Biochemist: The target is a bacterial DUF1573 domain-containing protein, possibly just one domain of it, and the binder is an antibody Fv.

Target: MTQFSQAVVAWGNPDFKAAVKCDIEQLSVNELPLQQGLRNGSVALDDDIQAMILNVQESDTSIRVKAGIFYKSIIAGCSCADDPTPVDEVDEHCEVQININKASGEATITLLQD

Starting Fv: VH: EVQLVESGGGLVQPGGSLRLSCAASGFDIDDNLIHWVRQAPGKGLEWLGEIADRFNYRDYADSVKGRFTISADTSKNTAYLQMNSLRAEDTAVYYCARETQKPPYGTLDYWGQGTLVTVSS VL: DIQMTQSPSSLSASVGDRVTITCRASQDIGYGLAWYQQKPGKAPKLLIYSASNLASGVPSRFSGSGSGTDFTLTISSLQPEDFATYYCQQSNSDTWTFGQGTKVEIK

Where does the antibody sit?

Structural biologist: On the target's strands around Met52, Leu54 and Phe70, and on the nearby loop and helix running from Gly12 to Lys17. Numbering is sequential along each chain. The structures and binding effects all come from prediction, so they are informed guesses with no measurement behind them. Each design is compared with the template, meaning the best design so far.

Biochemist: Do heavy-chain Asn32Leu and Asn56Gly improve recognition of the target?

Structural biologist: No, predicted recognition is essentially unaffected. In CDR-H1, position 32 only grazes target Met52, whether asparagine or leucine. In CDR-H2, glycine gives up a faint contact with target Asp114. Neither position was contributing much, it seems, and the starting Fv remains the template.

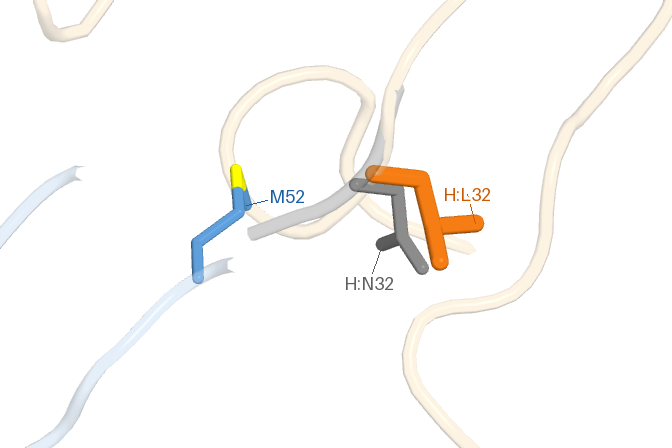
Heavy-chain Asn32Leu beside target Met52, with the old side chain gray, the new one orange and the target blue. Only one of the repeated predictions is pictured each time, with dashes for its possible hydrogen bonds; only those that persist from model to model count as bonds in the text.

Biochemist: Is binding lost with heavy-chain Asn56Asp and Tyr57His?

Structural biologist: No, the prediction is a gain. Asp56 trades that faint Asp114 contact for a salt bridge with target Arg39. His57 still lies against target Leu54, but hydrogen-bonds to Glu95 where tyrosine bonded to Asn55. Light-chain Asp94 also picks up target Arg64, while heavy-chain Arg54 and Phe55 lose some packing. Better polar pairing may explain the gain, though I can't divide the credit between the mutations. Both enter the template.

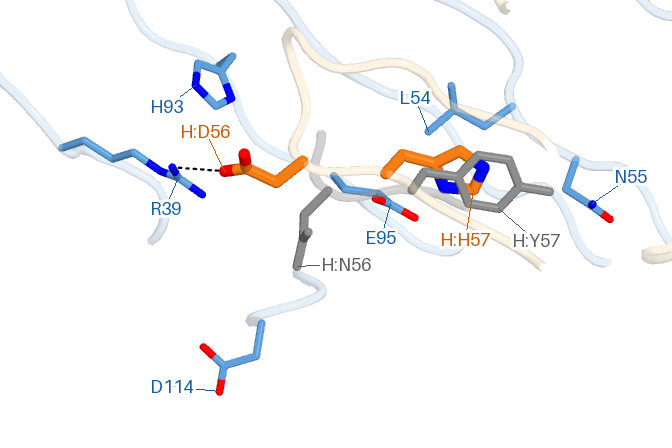
Heavy-chain Asn56Asp and Tyr57His with target Arg39, Leu54, Asn55, His93, Glu95 and Asp114.

Biochemist: Up, down or flat: binding after light-chain Gly30Tyr?

Structural biologist: Up, in the prediction. This CDR-L1 glycine had no lasting contact with the target. Tyrosine lies along target Glu58, Ser59 and Asp60 and hydrogen-bonds to Asp60, including its backbone. A ring with a polar tip plausibly suits that polar stretch, even though light-chain Tyr31 lets go of target Gly12. Tyr30 is carried forward.

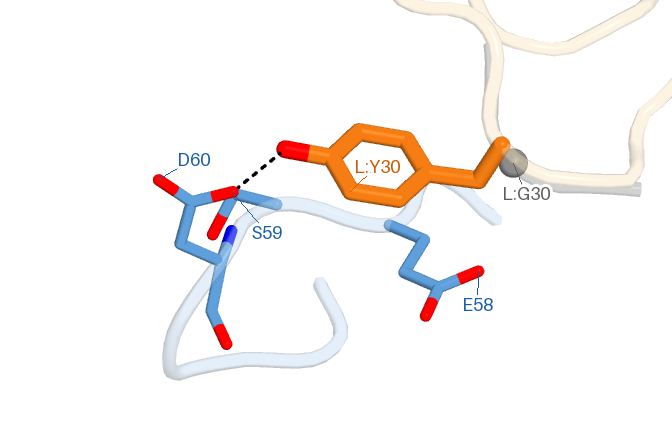
Light-chain Gly30Tyr by target Glu58, Ser59 and Asp60, with the old binder overlaid on the new pose.

Biochemist: Does the design with heavy-chain Leu33Ile and Gln101Asn retain less affinity than the template?

Structural biologist: Yes, it is predicted to retain less. Leu33 in CDR-H1 rested on target Leu54, and isoleucine reaches Met52 as well. In CDR-H3, Gln101 skimmed target Lys17, whereas the shorter asparagine sits against Met52. Light-chain Tyr30 loses its packing on target Asp60, but the local contacts don't explain the decline. Neither mutation is kept.

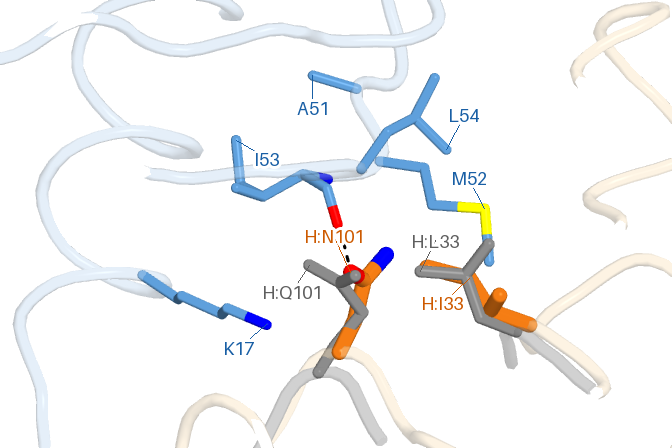
Heavy-chain Leu33Ile and Gln101Asn with target Lys17, Ala51, Met52, Ile53 and Leu54.

Biochemist: Would heavy-chain Asn32Ile with Asp56Gln bind less well?

Structural biologist: No, it's expected to bind about as well. Position 32 again only brushes target Met52. Neutral Gln56 gives up the Arg39 salt bridge and leans on target His93. Heavy-chain Phe55 gains target Ala51, and light-chain Tyr30 loses packing on Asp60. The salt bridge looks replaceable, at least in this combination. The template stands.

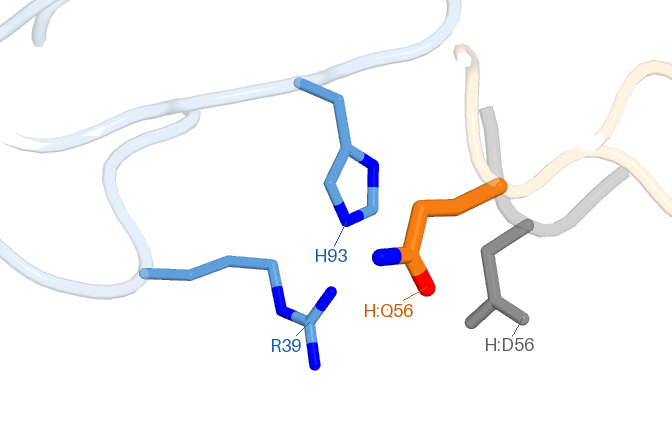
Heavy-chain Asp56Gln near target Arg39 and His93.

Biochemist: Is binding gained or reduced with heavy-chain Pro103Phe and Tyr105Leu?

Structural biologist: Gained, by the prediction. Both are in CDR-H3. Pro103 rested on target Pro14, while phenylalanine only skims Pro14 and Lys17. Tyr105 lay against target Trp11 and Lys17; leucine keeps Trp11 and reaches Val56, a fully hydrophobic pairing that should suit it. Heavy-chain Pro104 also settles onto target Asn13, though heavy-chain Arg54 leaves Phe70. The contacts point toward Leu105, but the mutations arrive together, and both join the template.

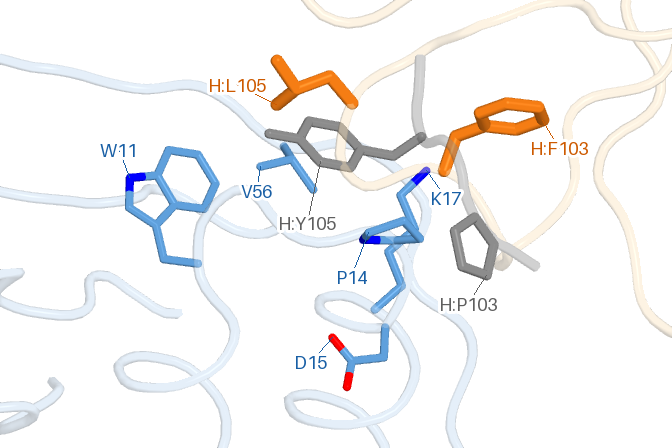
Heavy-chain Pro103Phe and Tyr105Leu with target Trp11, Pro14, Asp15, Lys17 and Val56.

Biochemist: Does heavy-chain His57Tyr, restoring the original residue, improve recognition?

Structural biologist: No, modelled recognition stays about the same. Tyrosine keeps the packing on target Leu54 and Glu95 and adds Lys66, but the hydrogen bond to Glu95 goes, as does the salt bridge from light-chain Asp94 to Lys66. Either ring seems able to cover this spot, so the earlier gain may not depend on histidine. His57 stays.

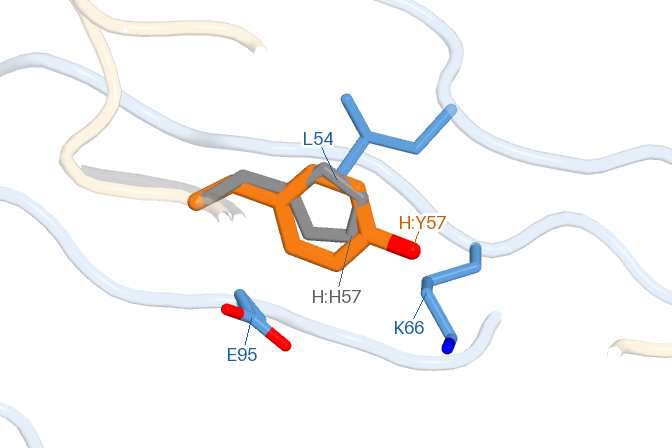
Heavy-chain His57Tyr against target Leu54, Lys66 and Glu95.

Biochemist: Is binding lost with light-chain Asn92Leu?

Structural biologist: Yes, predicted binding declines sharply. Asn92, in CDR-L3, sits against target Gln57 and hydrogen-bonds to the backbone of Glu58. Leucine keeps the Gln57 contact and makes backbone hydrogen bonds with target Asn55 and Gln57, but its side chain cannot replace the amide's bond. Farther off, heavy-chain Leu33, Gln101 and Leu105 lose their packing on target Met52, Ile53 and Trp11, respectively. I infer that the asparagine helps seat the whole Fv. The template keeps it.

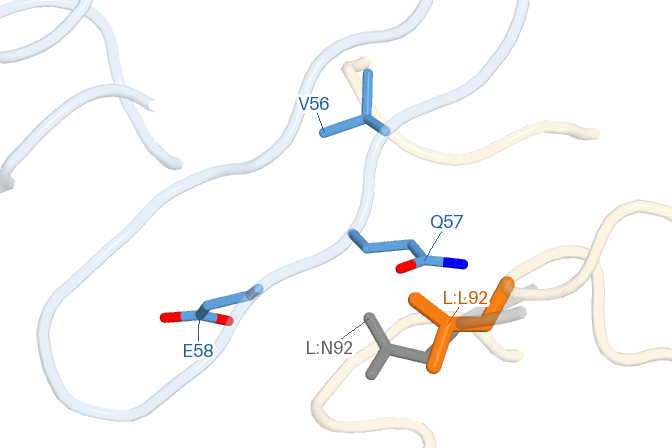
Light-chain Asn92Leu beside target Val56, Gln57 and Glu58.

Biochemist: Up, down or flat after heavy-chain Arg54Gln with light-chain Tyr49Asp?

Structural biologist: Flat, as computed. In CDR-H2, glutamine hydrogen-bonds to target Gln50 just as arginine did, so the positive charge appears unnecessary. Light-chain Tyr49 is a framework residue that only grazed target Pro14, and aspartate makes no sustained contact. Neither is adopted.

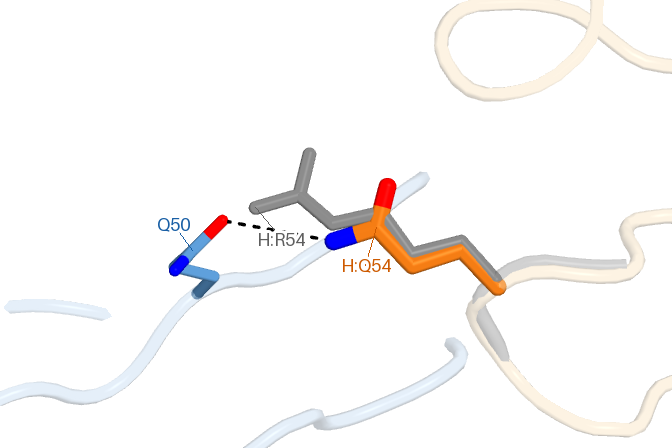
Heavy-chain Arg54Gln next to target Gln50.

Biochemist: Does heavy-chain Phe103Leu with light-chain Tyr30Gly retain less affinity?

Structural biologist: No, predicted affinity is about the same. Leu103 skims target Pro14 and Lys17 as phenylalanine did. Gly30 surrenders the tyrosine's packing and hydrogen bonds, leaving a slight touch on target Glu58. Meanwhile, backbone hydrogen bonds appear between light-chain Tyr31 and target Glu58 and between heavy-chain Thr100 and target Lys17, and heavy-chain Gln101 meets Met52. These may compensate, so Tyr30's earlier benefit seems to depend on context. The template is unchanged.

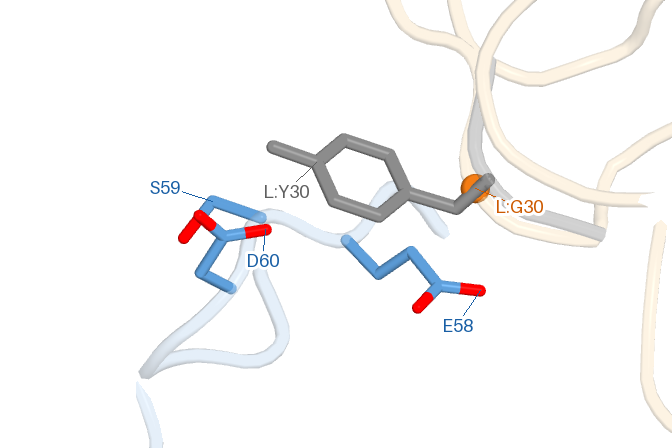
Light-chain Tyr30Gly by target Glu58, Ser59 and Asp60.

Biochemist: Would heavy-chain Phe55Ala bind less well?

Structural biologist: No, about as well in the prediction. This CDR-H2 ring covers target Ala51, Met52, Gly68, Ile69 and Phe70, whereas alanine reaches only Leu54 and Phe70. Heavy-chain Arg54 moves onto target Phe70 and may fill in, but the contacts don't really explain why losing so much hydrophobic cover costs so little. Phe55 remains.

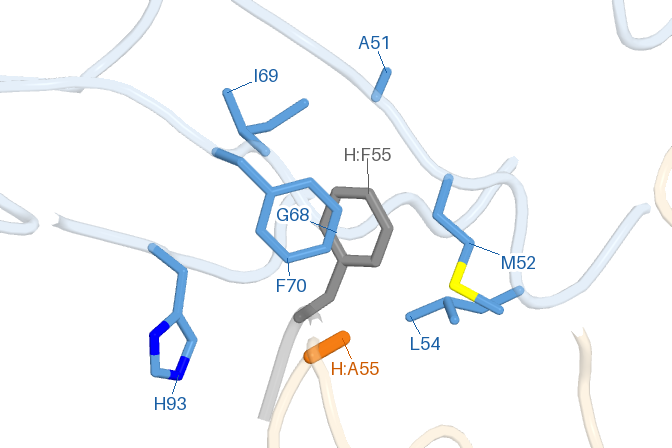
Heavy-chain Phe55Ala with target Ala51, Met52, Leu54, Gly68, Ile69, Phe70 and His93.

Biochemist: Is binding gained or reduced with heavy-chain Asp30Ser?

Structural biologist: Neither; it's predicted to be unchanged. The CDR-H1 aspartate scarcely reached target Met52, and serine has no lasting contact, while heavy-chain Gln101 comes to rest on Met52. The position is probably too peripheral for its charge to matter. The template keeps Asp30.

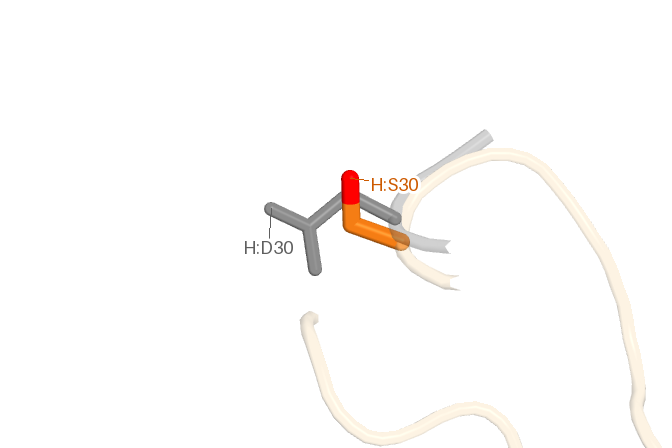
Heavy-chain Asp30Ser, with no target residue close enough to be drawn.

Biochemist: Do heavy-chain Leu105Ile and light-chain Asn92Ser improve recognition?

Structural biologist: No, predicted recognition worsens. Ile105 holds target Val56 but loses Trp11, perhaps because it branches closer to the backbone. Ser92 is polar but short: it only brushes target Asn55, Val56 and Gln57, and the bond to Glu58's backbone is gone. Light-chain Asp94 also loses its hydrogen bond to Gln57. New contacts, including a salt bridge from heavy-chain Asp59 to target Lys66, apparently don't make up for that. Either mutation could be responsible, and neither is kept.

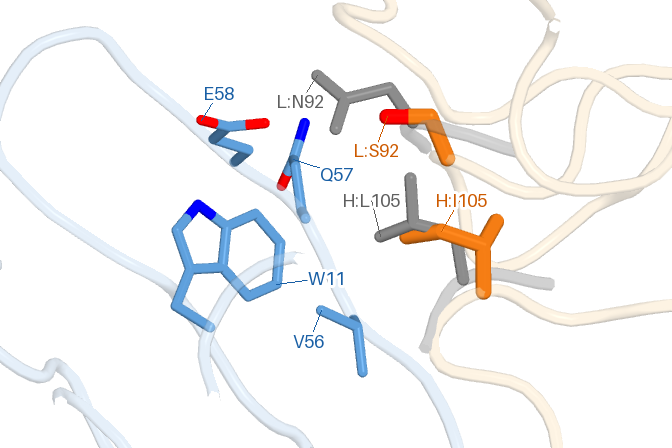
Heavy-chain Leu105Ile and light-chain Asn92Ser with target Trp11, Val56, Gln57 and Glu58.

Biochemist: Is binding lost with heavy-chain Asn32Val and Ala52Leu?

Structural biologist: No, it's preserved in the prediction. Val32 stays at the fringe of target Met52. In CDR-H2, Leu52 presses on target Met52 and Leu54, which alanine hardly reached. However, heavy-chain Leu33 loses Met52 as heavy-chain Gln101 gains it, and heavy-chain Asp56 swaps packing on target His93 for a hydrogen bond. The extra bulk seems mostly to redistribute contacts, and the template stays.

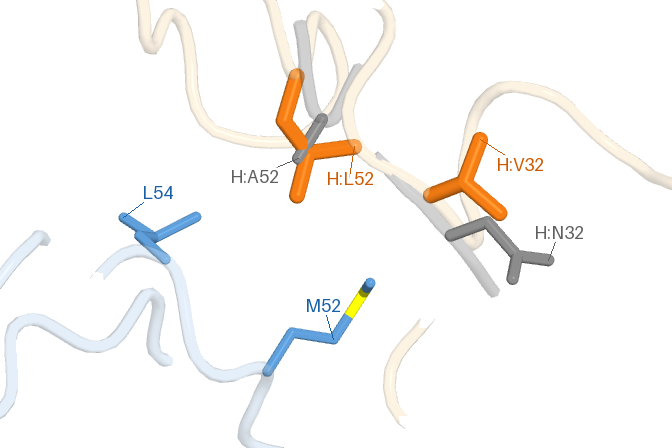
Heavy-chain Asn32Val and Ala52Leu near target Met52 and Leu54.

Biochemist: Which design is best overall?

Structural biologist: The one with heavy-chain Asn56Asp, Tyr57His, Pro103Phe and Tyr105Leu, plus light-chain Gly30Tyr. Its predicted binding is far better than the starting Fv's, and its interface is modelled with confidence.

Final Fv: VH: EVQLVESGGGLVQPGGSLRLSCAASGFDIDDNLIHWVRQAPGKGLEWLGEIADRFDHRDYADSVKGRFTISADTSKNTAYLQMNSLRAEDTAVYYCARETQKFPLGTLDYWGQGTLVTVSS VL: DIQMTQSPSSLSASVGDRVTITCRASQDIYYGLAWYQQKPGKAPKLLIYSASNLASGVPSRFSGSGSGTDFTLTISSLQPEDFATYYCQQSNSDTWTFGQGTKVEIK

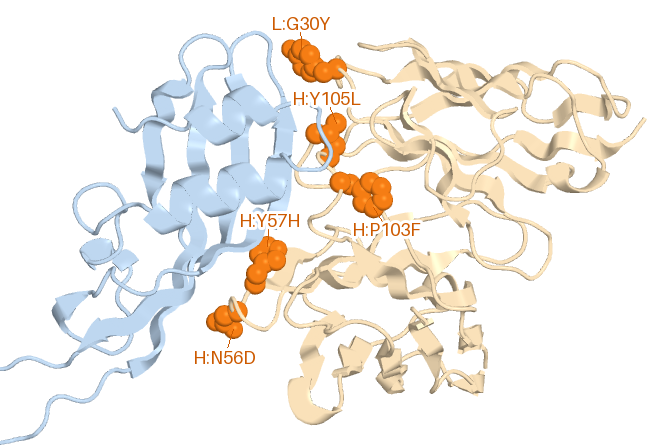
The whole final complex, with the target pale blue, the binder pale orange and side chains that differ from the start as orange spheres.

Biochemist: So what does this target want from a binder?

Structural biologist: The predictions most clearly favor asparagine at light-chain 92, where its amide reaches the backbone of target Glu58. They also favor hydrophobic cover: heavy-chain Leu105 on target Trp11 and Val56, and heavy-chain Leu33 on Met52 and Leu54, though neither was changed alone. Around these, acidic side chains meet the target's positive charges: heavy-chain Glu99 with Lys17, heavy-chain Asp56 with Arg39, and light-chain Asp94 with Arg64 and Lys66. Of those, only Asp56 was varied, and it appears replaceable.

Tyrosine at light-chain 30 can help along target Glu58 to Asp60, depending on context. Heavy-chain 57 accepts either histidine or tyrosine, and heavy-chain 30, 32, 54 and even 55 tolerate the changes tried. The predictions argue most strongly against leucine at light-chain 92, and also against pairing serine there with heavy-chain Ile105, or combining heavy-chain Ile33 with Asn101.